# Editing a minibinder against a RelE/StbE mRNA interferase

Target, the Dyadobacter mRNA interferase RelE/StbE: MKYKVSYAKRALKELSKLPSKAVGQMVKKINSLAENPYQAGVRKLTDTDEIYRARVGNYRILYEINDGELHVIIVAIGDRKDVYSR

Starting 82-residue binder: SEEERRRNRLLREIVSDYHKALAVALKKGPKEGLAAIADVKRKFNDAVDGMPDGVPVSPALFLALHAMGGANLAEKELKKLQ

The predicted pose of the binder on its target:
């Protein structure tokens, strides 16, 4: 089952600040989240419903899952030294 | 849609401007190259500000994001030459 993916504007701006290698790694991971947004290694954040975190190298991806619409929304991308991508 | 076509055209233009900025860096040197790259980054940010939230994936968006990754790397490398 494949989810539709879109980006929040914040996530696009954050992704646009990364080096090319990191962009490629991020896009590859986002494509895998489209195939399975509940894959091993992702974490549901305790203070929100349906917001998840995946890790890519030194970065992490925050995303929202809407199972009713089969939609993954990439909400934020951040460096690991940020505790949460606020 | 018309919105999608306008968005994709703008994103492709940004990719083209990135390649022109690299050519500027090669021909005129790091100071001019950095200025051209800053303009590309500003154009991308302005384009995103003009989009509605929830921007769908597209080939044009992927290429523009990849170009922005290249711009970030080129910026880093050009700053070493100043």
């Amino acid at each position: 089952m494949k989810y539709k993916v879109s980006y929040a504007k914040r996530a696009l701006k954050e992704l646009s600040k990364l080096p090319s290698k990191a962009v490629g790694q991020m896009v590859k991971k986002i494509n895998s989240l489209a195939e399975n947004p509940y894959q091993a290694g992702v974490r549901k954040l305790t203070d929100t419903d349906e917001i998840y975190r995946a890790r890519v190298g030194n970065y992490r991806i925050l995303y929202e899952i809407n199972d009713g619409e089969l939609h993954v929304i990439i909400v934020a991308i951040g460096d690991r030294k940020d505790v949460y991508s606020r | 849609s018309e919105e999608e076509r306008r968005r994709n055209r703008l994103l492709r233009e940004i990719v083209s401007d990135y390649h022109k900025a690299l050519a500027v860096a090669l021909k005129k040197g790091p100071k001019e190259g950095l200025a051209a790259i800053a303009d590309v980054k500003r154009k991308f940010n302005d384009a995103v500000d003009g989009m509605p939230d929830g921007v769908p994936v597209s080939p044009a968006l992927f290429l523009a994001l990849h170009a922005m990754g290249g711009a970030n790397l080129a910026e880093k490398e050009l700053k070493k030459l100043q």

The site spans a target strand (V5 to Y7) and the mostly helical stretch from K9 to V27. The binder pairs with that strand and sets its second and third helices against the rest.

Every structure and outcome here reflects a computed view of the interface, not an experiment. Each variant is made from and compared with the parent sequence, the best design so far.

## D49S

Binder D49, in helix 2, forms a salt bridge with target K13 and a backbone hydrogen bond to K9. Is D49S predicted to bind more strongly or more weakly?

Result: Far more weakly. Serine keeps the backbone bond and hydrogen-bonds to target K13. The salt bridge goes, though that alone may not explain the drop.

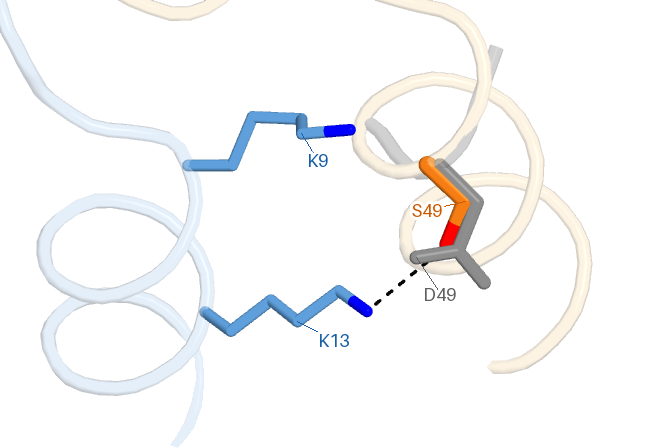
D49S beside target K9 and K13, with the old side chain gray, the new one orange and target residues blue. These views use one predicted model apiece and draw its polar contacts as dashes; the text counts only contacts that most of the models share.

## F44Q+D49Q

In binder helix 2, F44 rests on target S16 and D49 pairs with target K13. Predicted gain, loss or no change from two glutamines?

Result: A large loss. Q44 has no stable target contact, and Q49 keeps only the backbone bond. Lost aromatic packing may matter, but neither edit is isolated.

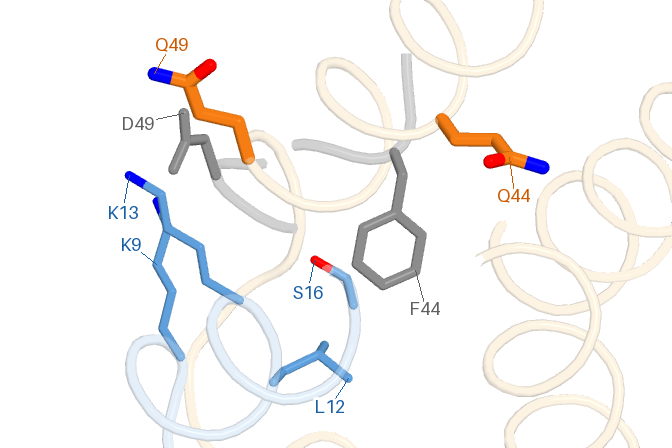
F44Q+D49Q with target K9, L12, K13 and S16.

## G69I

Binder G69, in helix 3, grazes target L18, P19, S20 and V23. Does isoleucine improve predicted recognition?

Result: No, it worsens greatly. No reliable binding arrangement emerges, probably because this close approach leaves no room for a branched side chain.

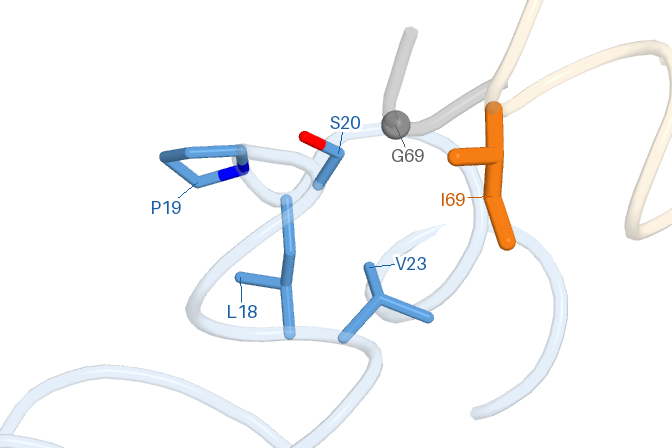
G69I with target L18, P19, S20 and V23.

## N45E

Binder N45, in helix 2, lightly contacts target K13 and S16. Should glutamate make a stronger or weaker predicted binder?

Result: A weaker one. E45 only brushes target K13 and K17, forming no salt bridge. The contacts do not explain the decline.

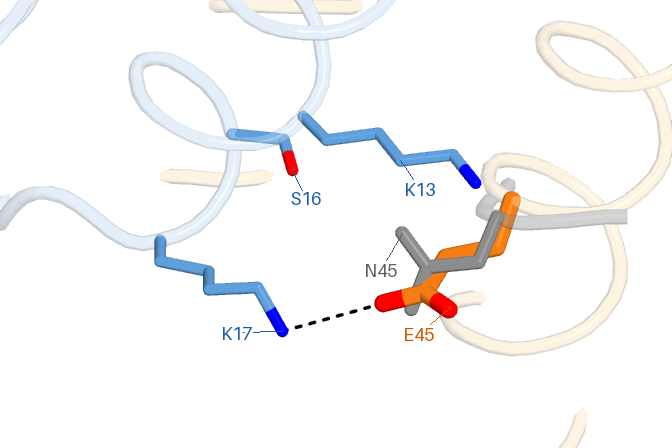
N45E with target K13, S16 and K17.

## V57A

Binder loop residue V57 shares a backbone hydrogen bond with target V5 and lies against V5 and Y7. Computed gain, loss or no change from alanine?

Result: Gain, and V57A joins the parent sequence. Alanine keeps both target V5 contacts but leaves Y7. Its smaller size may let the backbones pair more comfortably.

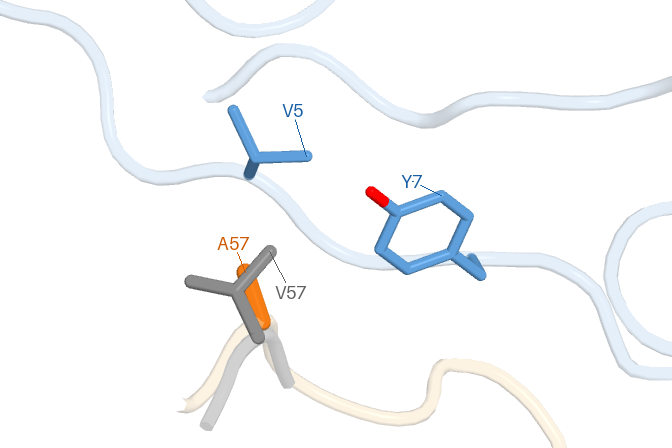
V57A with target V5 and Y7.

## L61Y

Binder L61, in helix 3, nestles against target Y7 and L12. Does tyrosine improve modelled recognition?

Result: No, it worsens sharply. Y61 keeps both partners, but binder V55 loses target L12 and binder F62 reaches target I30 and N31. The ring seems to shift the surrounding packing.

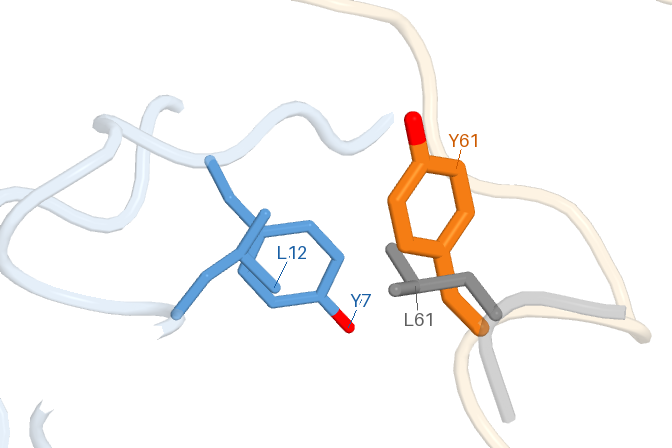
L61Y with target Y7 and L12.

## D53F+L61F

Binder loop residue D53 hydrogen-bonds to the target K9 backbone, while L61 meets target Y7 and L12. With two phenylalanines, is predicted binding stronger or weaker?

Result: Much weaker. F53 only skims target S6 and Y7, while F61 adds target L15. Binder V48, D49 and M51 also lose target K9, suggesting that this whole region loosens.

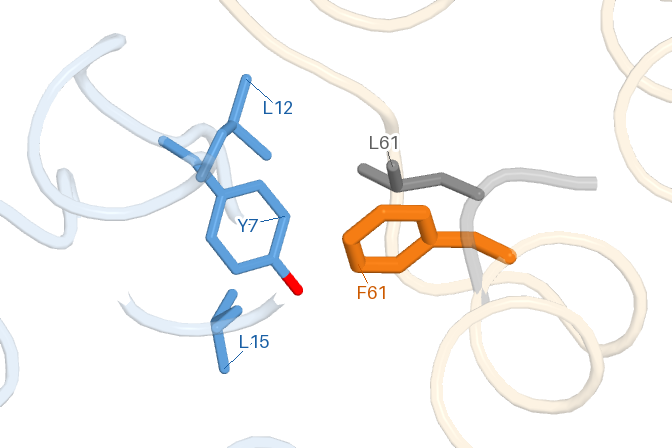
L61F with target Y7, L12 and L15.

## D53W

Tryptophan replaces binder D53, which bonds to the target K9 backbone. Predicted gain, loss or no change?

Result: A large loss, with no dependable placement of the binder. Aspartate probably accepts a hydrogen bond from the backbone NH at the start of the target helix, which tryptophan's side chain cannot do.

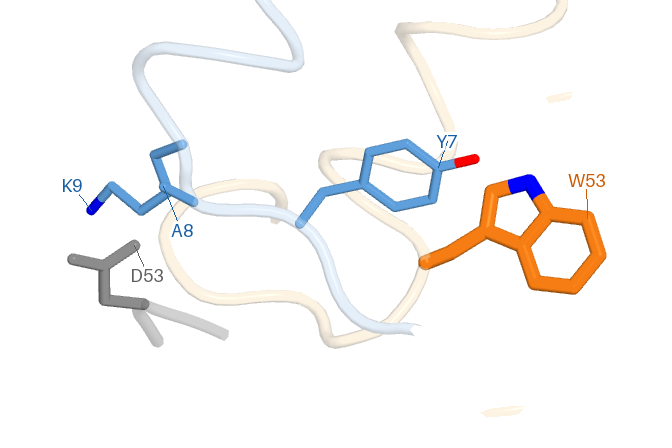
D53W laid onto the earlier design's pose, with target Y7, A8 and K9.

## V55A+M68F

Binder strand residue V55 pairs with the target Y7 backbone and touches L12; binder M68, in helix 3, contacts target S16. Do these edits improve computed recognition?

Result: No, it becomes far worse, and the complex is uncertain. Alanine may leave a gap or phenylalanine may crowd the helix; their effects cannot be separated.

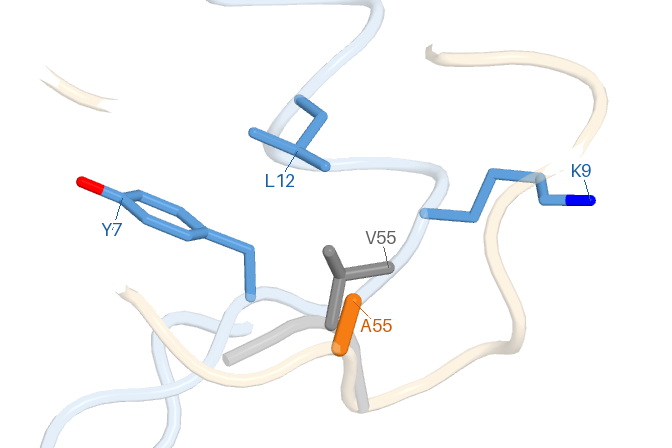
V55A with target Y7, K9 and L12.

## N45Y+G70Y

Binder N45 grazes target K13 and S16, and G70, in helix 3, now just reaches target S20. Do two tyrosines strengthen or weaken predicted binding?

Result: Neither; it is about equivalent. Y70 rests on target S20 while Y45 stays peripheral, so both positions appear to have spare room.

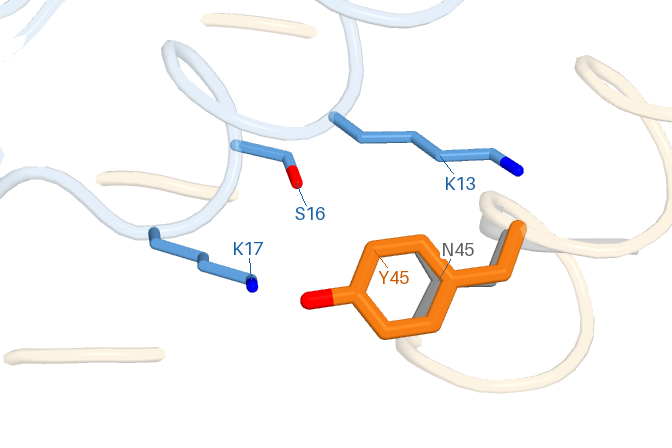
N45Y with target K13, S16 and K17.

## D53Y+G70I

Binder D53 holds the target K9 backbone, and G70 brushes target S20. Modelled gain, loss or no change from this pair?

Result: Loss. Y53 contacts target I73 instead, I70 remains marginal, and binder L73 gains target P19. The added packing probably cannot replace the lost hydrogen bond.

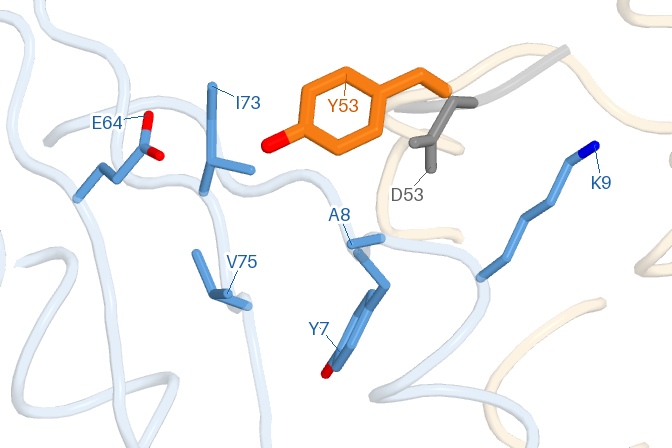
D53Y with target residues including Y7, K9 and I73.

## V55L

Binder V55 bonds to the target Y7 backbone and sits against L12. Does leucine improve predicted recognition?

Result: No; it is essentially unaffected. L55 preserves both contacts, which apparently suffices even though binder D49 and M51 lose their backbone bonds to target K9.

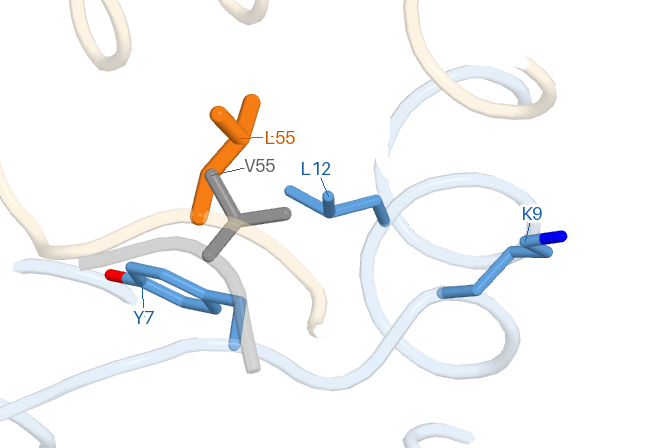
V55L with target Y7, K9 and L12.

## D49Q

Binder D49, the salt-bridge partner of target K13, becomes glutamine on its own. Is the expected binding stronger or weaker?

Result: Neither; it is about the same. Q49 keeps only the backbone bond to target K9, so the salt bridge looks dispensable. This casts suspicion on F44Q in F44Q+D49Q, although the parent sequence has since changed.

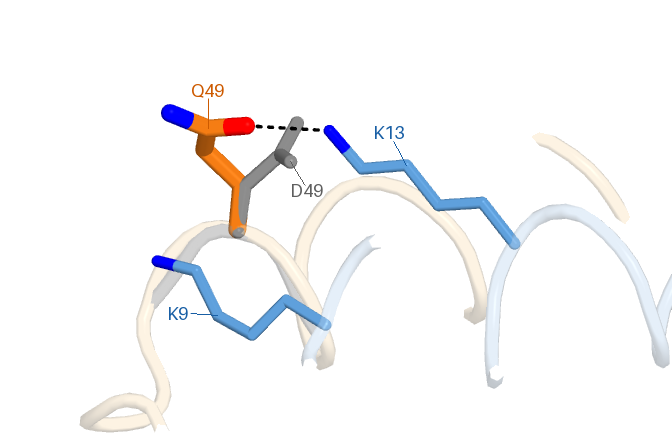
D49Q with target K9 and K13.

## H66M+L73D

In binder helix 3, H66 skims target V23 and G24, and L73 leans on target S20. Predicted gain, loss or no change from methionine and aspartate?

Result: Gain, and both edits enter the parent sequence. M66 packs against target V23, and D73 hydrogen-bonds to the backbone and side chain of target S20. Binder G69 adds a backbone bond to that serine. Each replacement plausibly suits its partner's polarity better, but neither earns sole credit.

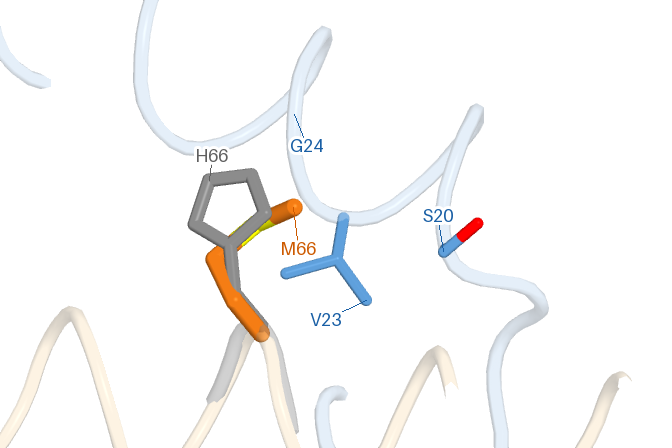
H66M with target S20, V23 and G24.

## G54K

Binder strand residue G54 shares a backbone hydrogen bond with target Y7. Does lysine improve modelled recognition?

Result: No; it stays about level. K54 trades that bond for packing against target I73, and the two changes may cancel.

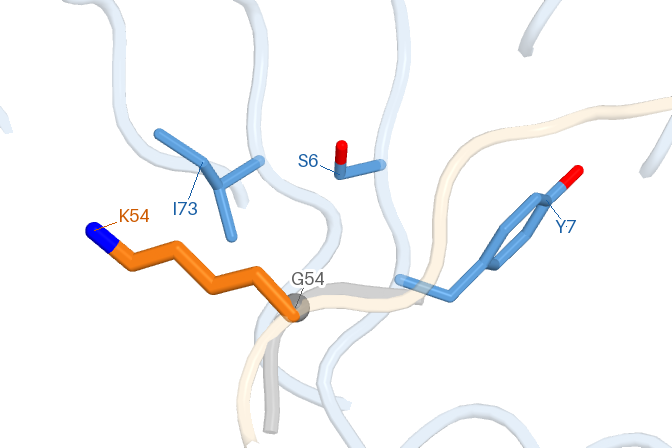
G54K with target S6, Y7 and I73.

## F44R+D53I

Binder F44 covers target S16, and D53 bonds to the target K9 backbone. Is this variant a stronger or weaker predicted binder?

Result: A far weaker one, with no trustworthy docked structure. Isoleucine cannot supply aspartate's hydrogen bond, and arginine may be repelled by nearby target lysines. Either could be responsible.

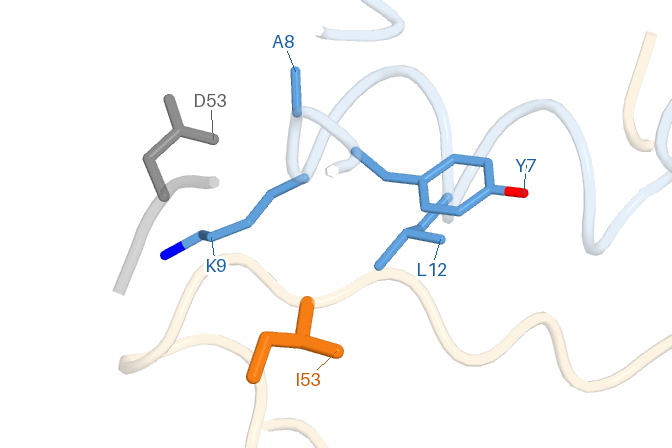
D53I laid onto the earlier design's pose, with target Y7, A8, K9 and L12.

## D49H+A57L

Binder D49 engages target K9 and K13, while A57 lies against target V5. Computed gain, loss or no change from histidine and leucine?

Result: Loss. Both backbone bonds survive, but the salt bridge goes, L57 packs against target Y7 instead of V5, and binder L65 loses target L12. Renewed bulk at 57 is a plausible, unproven cause.

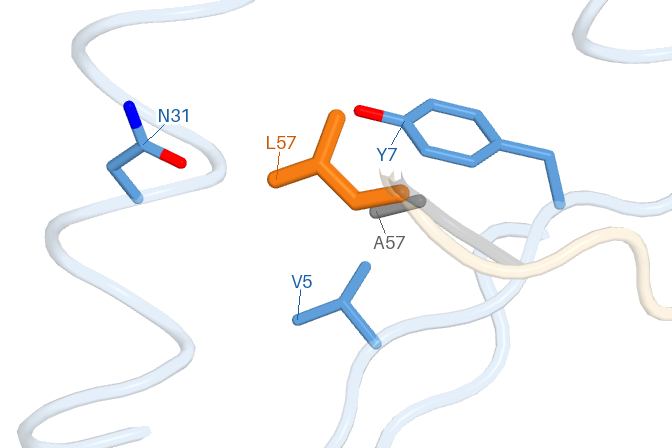
A57L with target V5, Y7 and N31.

## V55I+M66L

Binder V55 meets target Y7 and L12, and M66 rests on target V23. Do these hydrophobic swaps improve predicted recognition?

Result: No; it is roughly unchanged. I55 adds contact with target K9 while L66 scarcely reaches target V23, possibly offsetting effects.

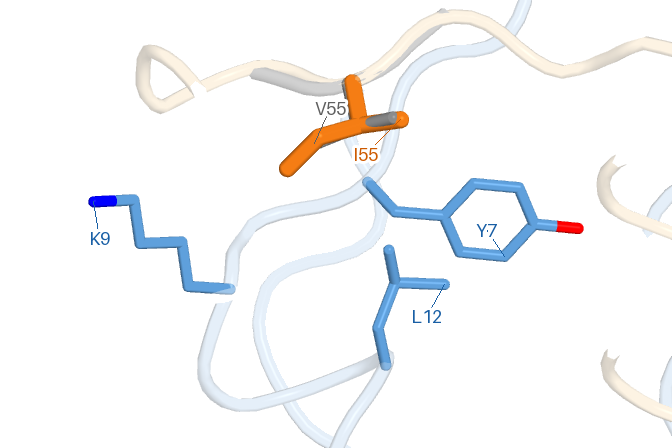
V55I with target Y7, K9 and L12.

## The best design

V57A+H66M+L73D ranks far above the start in the predictions: SEEERRRNRLLREIVSDYHKALAVALKKGPKEGLAAIADVKRKFNDAVDGMPDGVPASPALFLALMAMGGANDAEKELKKLQ

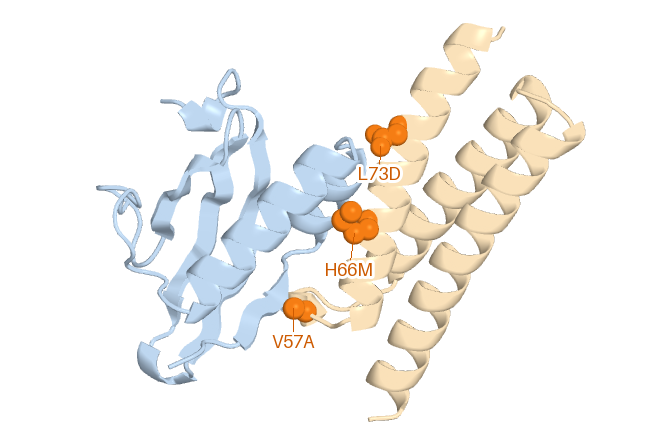
The final complex, with the target pale blue, the binder pale orange and side chains that differ from the start as orange spheres.

## What this target wants

Near the target strand, the predictions favor backbone pairing, a small alanine at binder 57, and valine, leucine or isoleucine at 55. They also favor binder D53 bonding to the target K9 backbone: every variant replacing it fares worse.

Along the target helices, they favor hydrophobic packing from binder F44 and L61, alongside V48, F62, L65 and M68, with glycine at the close approach at 69. Methionine at 66 against target V23 and aspartate at 73 against target S20 help as a pair. Binder 49 accepts aspartate or glutamine.

The predictions disfavor serine at binder 49, glutamate at 45, isoleucine at 69 and bulky hydrophobic residues at 53. Rings at 61, bulk at 57 and polar residues at 44 are probably also best avoided, though that evidence rests partly or wholly on paired edits.